The binder covers a patch of β-strands, edged by loops, on a bacterial fluoroacetyl-CoA thioesterase. Valine and threonine side chains lie in the middle of this surface, with charged residues around them.

Target sequence: MEITEGLTGEASALVDSSNTARTMGSGDMEVFATPSMIALMEKAATNALKEYLASDSSSVGTVISVRHTAATPLGMTVTARAVLTGVDGKRLVFSVEAFDEKDKIGEGTHERFIVNRERFLTKANGKK

Starting minibinder, 77 residues: QSPKELRQRIIGAMKAKLMQAKEQGIITSEESFKLFGKFVERLKELGMSRKELRALLRKVKEASPKEAVEIARKLVQ

Modelled complex:
């Protein structure tokens, strides 16, 4: 199977104490944190690739450019969705969005780069 | 502009139109997501010429949200 434009993925999370701005340190209120939304959008993108990546390969996030436009309180579910809109060698571009049970809460673009897992980790650990 | 660059412009324009269609209640969030994914896939598969891609770009840009949904549906058939 080949990684091509049009691949889709999604991910959901319940807003609970683990992913609020207060807990994440990105604010002081018990609402779904912006970094939690971003993580969920990344998860949606990685889910789009899950069955298409070779076993020795992974992807790493390189760009996130999104707006978080509405708050979601404790107890609601948030869903993020990703569509692969561009492939340029190892560089992947996704359109991402998120919504809760009532509203769209965010959207934008996300880029990932396909890497060899061992080589990437070796380079990162080489900084030690 | 290369065909790849024209396809990216078409994808961006269609994304915007489908978001508007969703906001206006013309399609559901689920329909918008599935249609957009299929549209992107099909646009790549068709191997359209530069001339055809330029025409499609104009058509999507000029379309109302409702018309854009129909353009996308027709292309994915």
């Amino acid at each position: 199977m080949e990684i091509t434009e049009g691949l889709t993925g999604e991910a959901s999370a319940l807003v609970d104490s683990s992913n609020t701005a207060r807990t994440m340190g990105s604010g002081d209120m018990e609402v779904f944190a912006t970094p939690s939304m971003i993580a969920l959008m990344e998860k949606a993108a990685t889910n789009a690739l899950k069955e298409y990546l070779a076993s020795d390969s992974s992807s790493v996030g390189t760009v996130i450019s999104v707006r978080h436009t509405a708050a979601t309180p404790l107890g609601m579910t948030v869903t993020a969705r990703a569509v692969l809109t561009g492939v340029d060698g190892k560089r992947l571009v996704f359109s991402v969005e998120a919504f809760d049970e009532k509203d769209k809460i965010g959207e934008g673009t996300h880029e990932r780069f396909i890497v060899n897992r061992e080589r990437f980790l070796t380079k990162a650990n080489g900084k030690k | 502009q290369s065909p790849k660059e024209l396809r990216q412009r078409i994808i961006g324009a269609m994304k915007a139109k489908l978001m508007q269609a969703k906001e206006q209640g013309i399609i559901t969030s689920e329909e918008s997501f599935k249609l957009f994914g299929k549209f992107v896939e099909r646009l790549k598969e068709l191997g359209m010429s530069r001339k055809e891609l330029r025409a499609l770009l104009r058509k999507v840009k000029e379309a109302s949200p409702k018309e854009a949904v129909e353009i996308a549906r027709k292309l994915v058939q």

Two binder helices make the contacts. On helix 1, Lys4, Gln8 and Ile11 meet the target between Thr85 and Asp88, while Lys15, Met19, Lys22 and Glu23 face the region around the target's Glu97, Lys104 and Glu107. Helix 2 runs from the target's Arg81, across Val83, to the Glu5 loop.

All structures and binding outcomes here are computed predictions, not assay results. Each mutant carries one swap and is compared with the template, meaning the best design so far.

## Mutant 1: F33M

Introduce F33M and what you get is a large decline in predicted binding. In the template, Phe33 on helix 2 rests against the target's Thr8, Arg81 and Val83. With methionine there, the binder cannot be placed reliably on the target. Methionine is hydrophobic but flexible, so the loss suggests that the flat, rigid ring matters. The starting design remains the template.

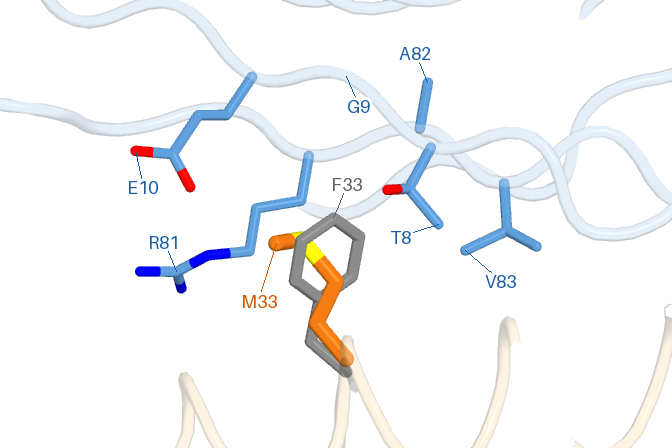
F33M, with the old side chain in gray, the new one in orange and target residues, including Thr8, Arg81 and Val83, in blue. The close-ups each come from a single predicted structure, whose polar contacts are dashed; the text follows the consensus of the predictions, so the two can differ.

## Mutant 2: E30K

If you make E30K, predicted binding to the target goes down. The binder's Glu30, on helix 2, forms a salt bridge with the target's Arg81 but also lies near the like-charged Glu10. Lysine could suit Glu10, yet the mutant has no dependable bound arrangement. A positive charge beside Arg81 may cost more than it gains. The swap is dropped.

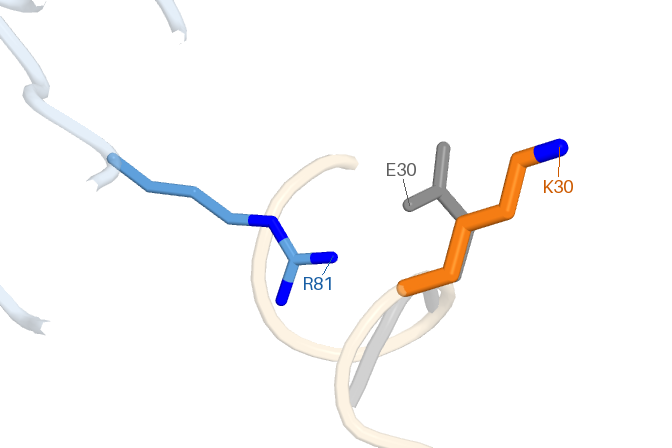
E30K beside the target's Arg81.

## Mutant 3: F33D

F33D, applied to the template, yields a far looser binder in the prediction. The ring that lies against the target's Thr8, Arg81 and Val83 gives way to a short, charged side chain, and the binder's position becomes uncertain. Aspartate might in principle pair with Arg81, but it probably leaves Val83 uncovered and is costly to strip of water. Phe33 stays.

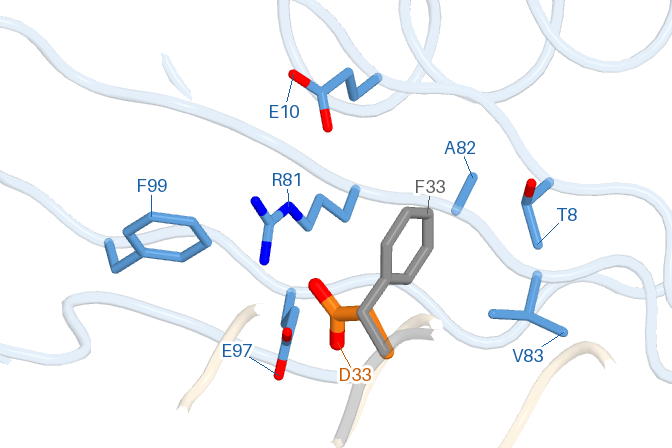
F33D laid onto the template's pose, near target residues Thr8, Arg81, Val83 and Glu97.

## Mutant 4: K44R

Introducing K44R is predicted to leave binding about where it is. Lys44 on helix 2 forms a salt bridge with the target's loop residue Glu5. Arginine keeps that bridge, adds a hydrogen bond to the target's Thr4 and leans against both residues. The extra contacts bring no clear benefit, perhaps because either positive side chain already supplies what matters here. The template keeps lysine.

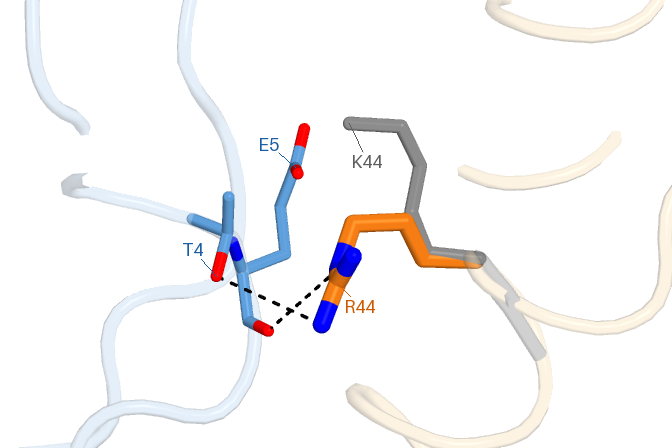
K44R with the target's Thr4 and Glu5.

## Mutant 5: F33V

Should the binder carry F33V, its computed affinity will fall steeply. No trustworthy complex emerges, so the valine's contacts cannot be read. Valine is probably too short to span the target's Thr8, Arg81 and Val83 as phenylalanine does, and its β-branched shape is also less suited to a helix. The template is unchanged.

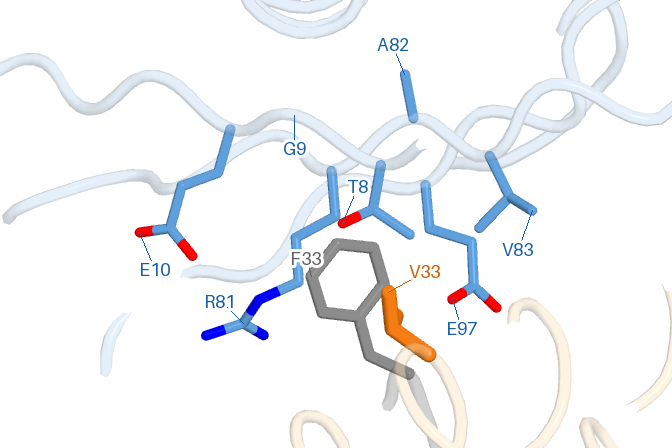
F33V among target residues including Thr8, Arg81 and Val83.

## Mutant 6: F36N

If the binder is given F36N, it is expected to bind the target far worse. Phe36 sits one turn along helix 2 from Phe33 and covers the target's Val83 and Thr85. With asparagine, the prediction does not settle on a binding mode. A small polar amide is likely a poor partner for the methyl groups of those two residues. Phe36 is retained.

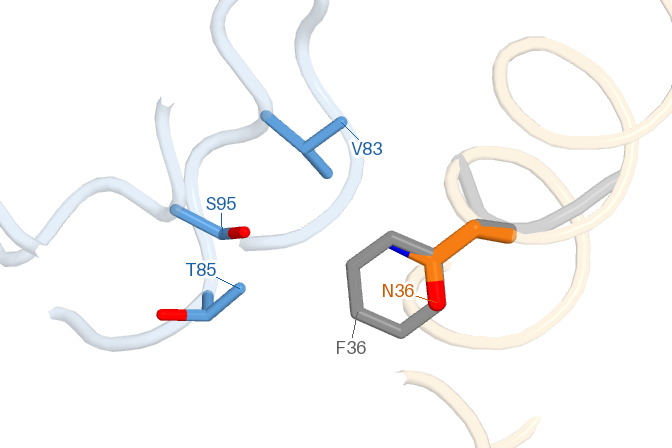
F36N laid onto the template's pose, with the target's Val83, Thr85 and Ser95.

## Mutant 7: M19S

Introduce M19S and what you get is an improvement in predicted binding. Met19 on helix 1 lies against the target's Glu107, whereas serine makes no lasting contact. Nearby, the binder's Lys15 gains a salt bridge with the target's Glu97 and gives up hydrogen bonds to Ser95 and the Gly108 backbone. The binder's Glu23 also loses its bridge to the target's Lys104.

Removing a bulky hydrophobic group from this charged region may let helix 1 settle more favorably, although the mixed gains and losses do not establish that. The M19S mutant becomes the template.

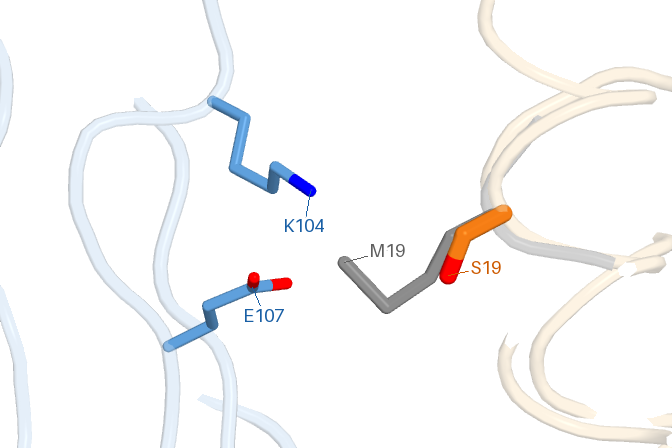
M19S beside the target's Lys104 and Glu107.

## Mutant 8: F33L

If you make F33L in the new template, modelled binding goes down sharply. Leucine is hydrophobic and comfortable in a helix, yet the mutant cannot be positioned with any certainty. Those two properties are apparently not enough: the surface formed by the target's Thr8, Arg81 and Val83 seems to need the reach and flat face of a ring. The swap is not kept.

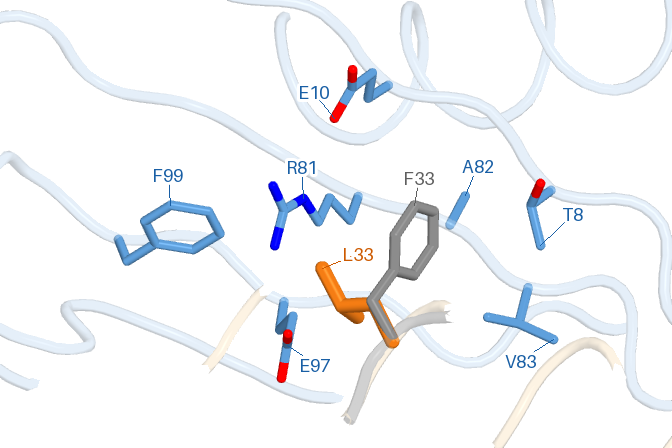
F33L laid onto the template's pose, near the target's Thr8, Arg81, Val83 and Phe99.

## Mutant 9: F33V with Ser19

F33V, applied this time to the template carrying Ser19, again yields a much looser predicted binder. As before, replacing the ring that meets the target's Thr8, Arg81 and Val83 leaves no reliable complex. The gain on helix 1 does not appear to compensate for this loss on helix 2, and the template stands.

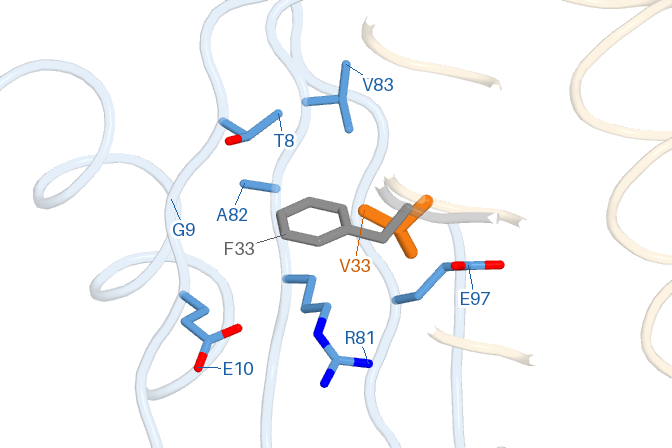
F33V with target residues including Thr8, Glu10, Arg81 and Val83.

## Mutant 10: E41K

Introducing E41K is predicted to raise binding. Position 41 on helix 2 only grazes the target's Glu5 and Gly6, whether it holds glutamate or lysine, so direct contacts do not explain the gain. Longer-range electrostatics is a plausible cause, since a negative charge near Glu5 becomes a positive one. E41K joins M19S in the template.

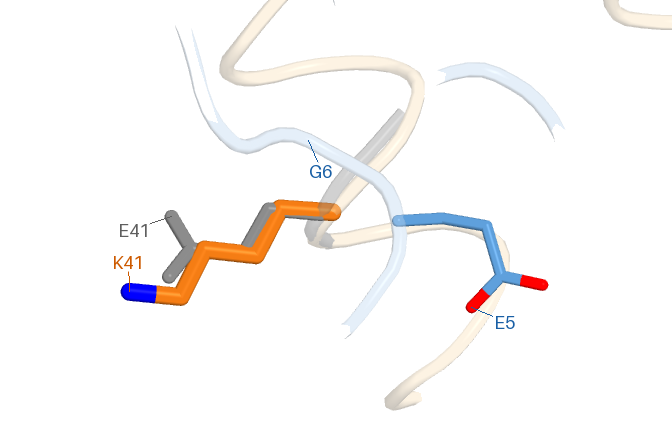
E41K near the target's Glu5 and Gly6.

## Mutant 11: F33M with Ser19 and Lys41

Should the updated template carry F33M, its predicted affinity will fall a long way. This time the new contacts can be read: methionine still meets the target's Thr8 and Arg81 but misses Val83. Arg81 also loses its backbone hydrogen bond with the binder's Ser29 and its salt bridge with the binder's Glu30, which no longer sits near the target's Glu10.

Elsewhere, the binder's Lys15 and Ser19 gain hydrogen bonds to the target's Ser95 and Lys104, respectively, and the binder's Lys44 settles against Glu5. These additions do not rescue the mutant, which suggests that spanning Arg81 and Val83 together matters more. Phe33 stays.

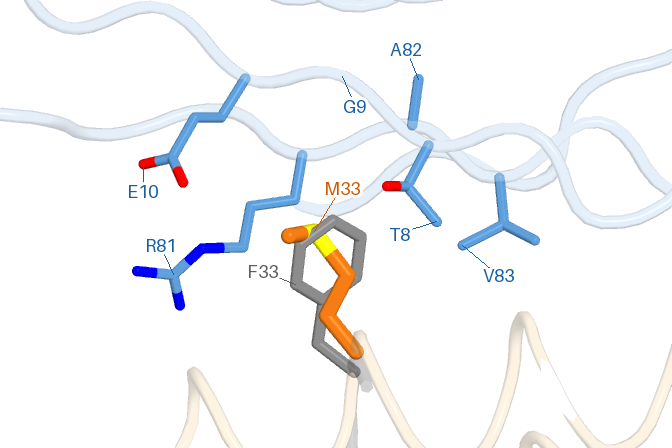
F33M with target residues including Thr8, Arg81, Ala82 and Val83.

## Mutant 12: F36V

If the binder is given F36V, it is expected to bind much worse. Valine keeps contact with the target's Val83 but no longer reaches Thr85. The binder's Lys15 trades its salt bridge with the target's Glu97 for a hydrogen bond to Ser95. On helix 2, Ser29 loses its backbone bond to the target's Arg81, while Phe33 picks up the target's Ala82. Taken with F36N, this points to a need for hydrophobic bulk at position 36. The swap is dropped.

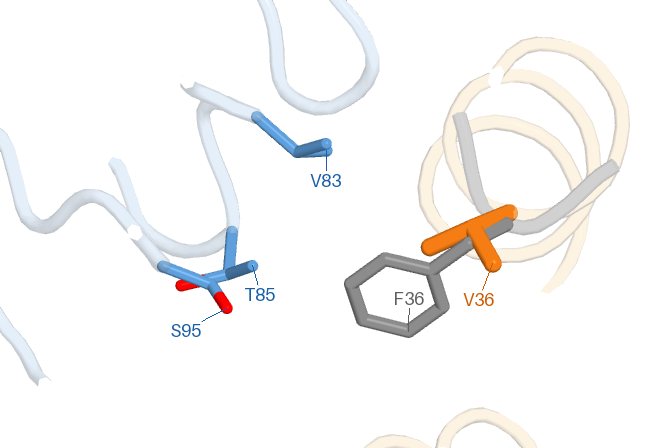
F36V with the target's Val83, Thr85 and Ser95.

## Mutant 13: Q20E

Introduce Q20E and what you get is no real shift in computed binding. Neither glutamine nor glutamate at this helix 1 position makes a persistent contact with the target. The added charge is presumably too far from the interface to matter, and the template keeps Gln20.

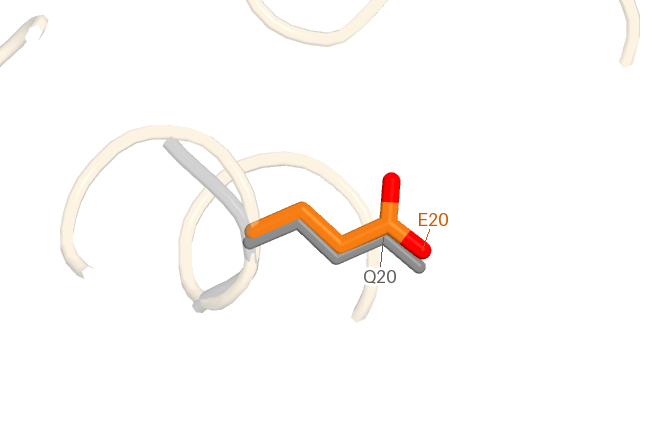
Q20E, with no target residue close enough to be drawn.

## Mutant 14: S29D

If you make S29D, predicted binding more or less stays put. Ser29 on helix 2 hydrogen-bonds to the target's Arg81 through both backbone and side chain, and it touches the target's Phe99. Aspartate keeps only the Phe99 contact. Either those hydrogen bonds contribute little, or a negative charge near Arg81 makes up for them. Ser29 is retained.

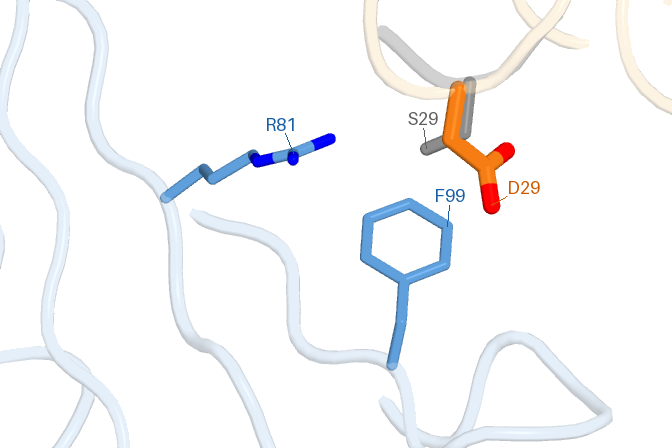
S29D with the target's Arg81 and Phe99.

## Mutant 15: K22Q

K22Q, applied to the template, yields a far tighter binder in the prediction. Lys22 on helix 1 forms a salt bridge with the target's Glu97 and lies against Phe99, but it also sits close to the target's positively charged Lys104. Glutamine only brushes Phe99 and Lys104. On helix 2, Ser29 loses its backbone bond to the target's Arg81, and Glu30 loses both its bridge to Arg81 and its unfavorable closeness to the target's Glu10.

Since attractive contacts are lost, relief of like-charge repulsion is a plausible source of the gain. K22Q is carried forward with M19S and E41K.

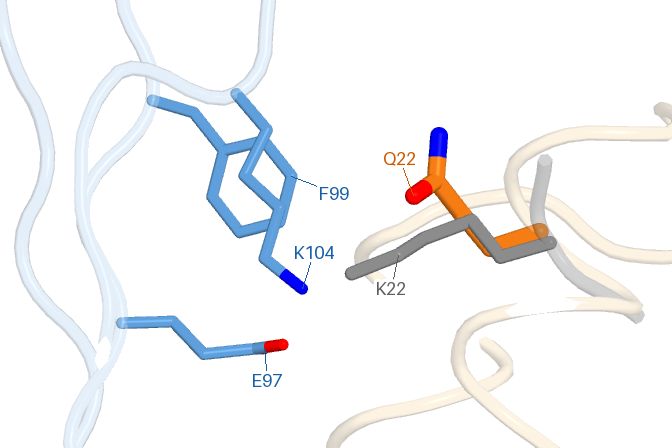
K22Q with the target's Glu97, Phe99 and Lys104.

## Mutant 16: K4N

Introducing K4N leaves modelled binding essentially intact. Lys4, near the start of helix 1, forms a hydrogen bond to the backbone of the target's Val87 and a salt bridge with Asp88. Asparagine holds neither, while the binder's Lys44 comes to rest against the target's Glu5. Polar contacts at the rim may be worth little because water competes for them. The template keeps Lys4.

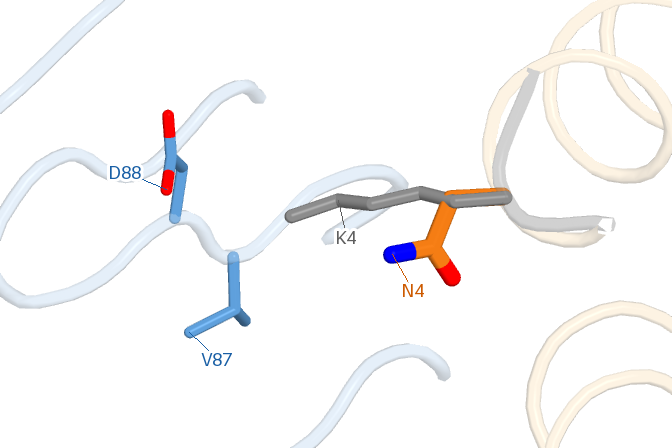
K4N beside the target's Val87 and Asp88.

## Mutant 17: S29L

Should the binder carry S29L, its predicted affinity will fall. Leucine keeps serine's contact with the target's Phe99 but loses the hydrogen bond to Arg81, and the return of the salt bridge between the binder's Glu30 and Arg81 does not offset the swap. Aspartate loses that hydrogen bond at no clear cost on the earlier template, so the trouble may be leucine's nonpolar bulk beside a charged group. Ser29 stays.

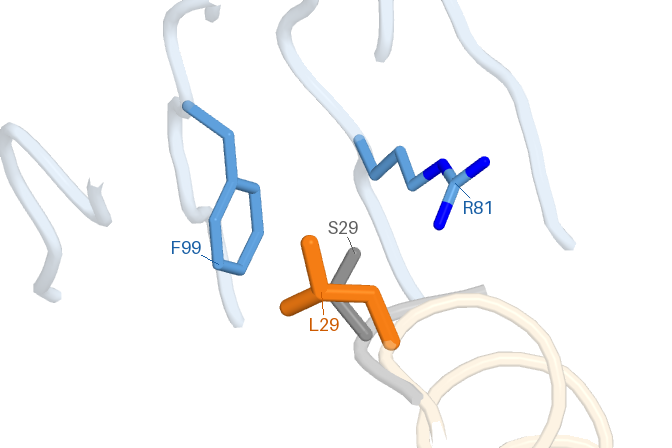
S29L with the target's Arg81 and Phe99.

## The best design and what the target favors

The best design carries M19S, E41K and K22Q. It is predicted to bind far better than the start, and its interface is modelled with confidence.

Final sequence: QSPKELRQRIIGAMKAKLSQAQEQGIITSEESFKLFGKFVKRLKELGMSRKELRALLRKVKEASPKEAVEIARKLVQ

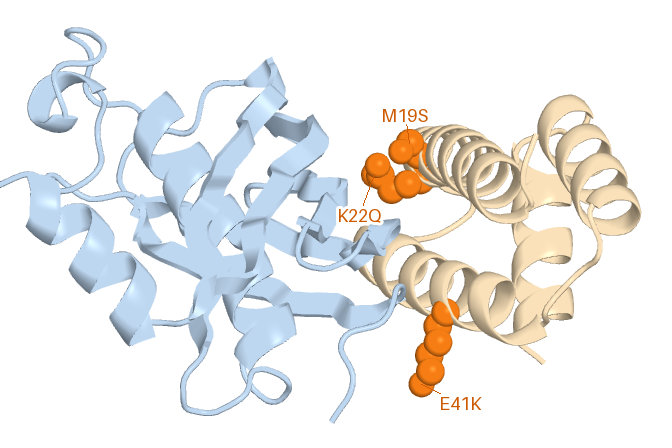
The whole final complex, with the target in pale blue, the binder in pale orange and the side chains that differ from the start as orange spheres.

Above all, the predictions favor two aromatic rings on helix 2: Phe33 across the target's Thr8, Arg81 and Val83, and Phe36 across Val83 and Thr85. Every replacement tried, hydrophobic or polar, is heavily penalized, though other aromatics are untested. The binder's Gln8, Ile11, Lys15 and Val40 also contact the target in the final design, but no swap tests their worth.

Around this core, the predictions favor small or neutral polar side chains at binder positions 19 and 22, facing the mixed charges of the target's Glu97, Lys104 and Glu107. Near the target's Glu5, they favor lysine over glutamate at position 41 and accept lysine or arginine at 44. Position 29 suits a small polar residue, serine or aspartate, while positions 4 and 20 tolerate the swaps tried.

The choices to avoid are losing either ring, putting a bulky hydrophobic side chain at 19 or 29, and placing lysine at 22 or 30, close to the target's own positive charges, even where a salt bridge is on offer.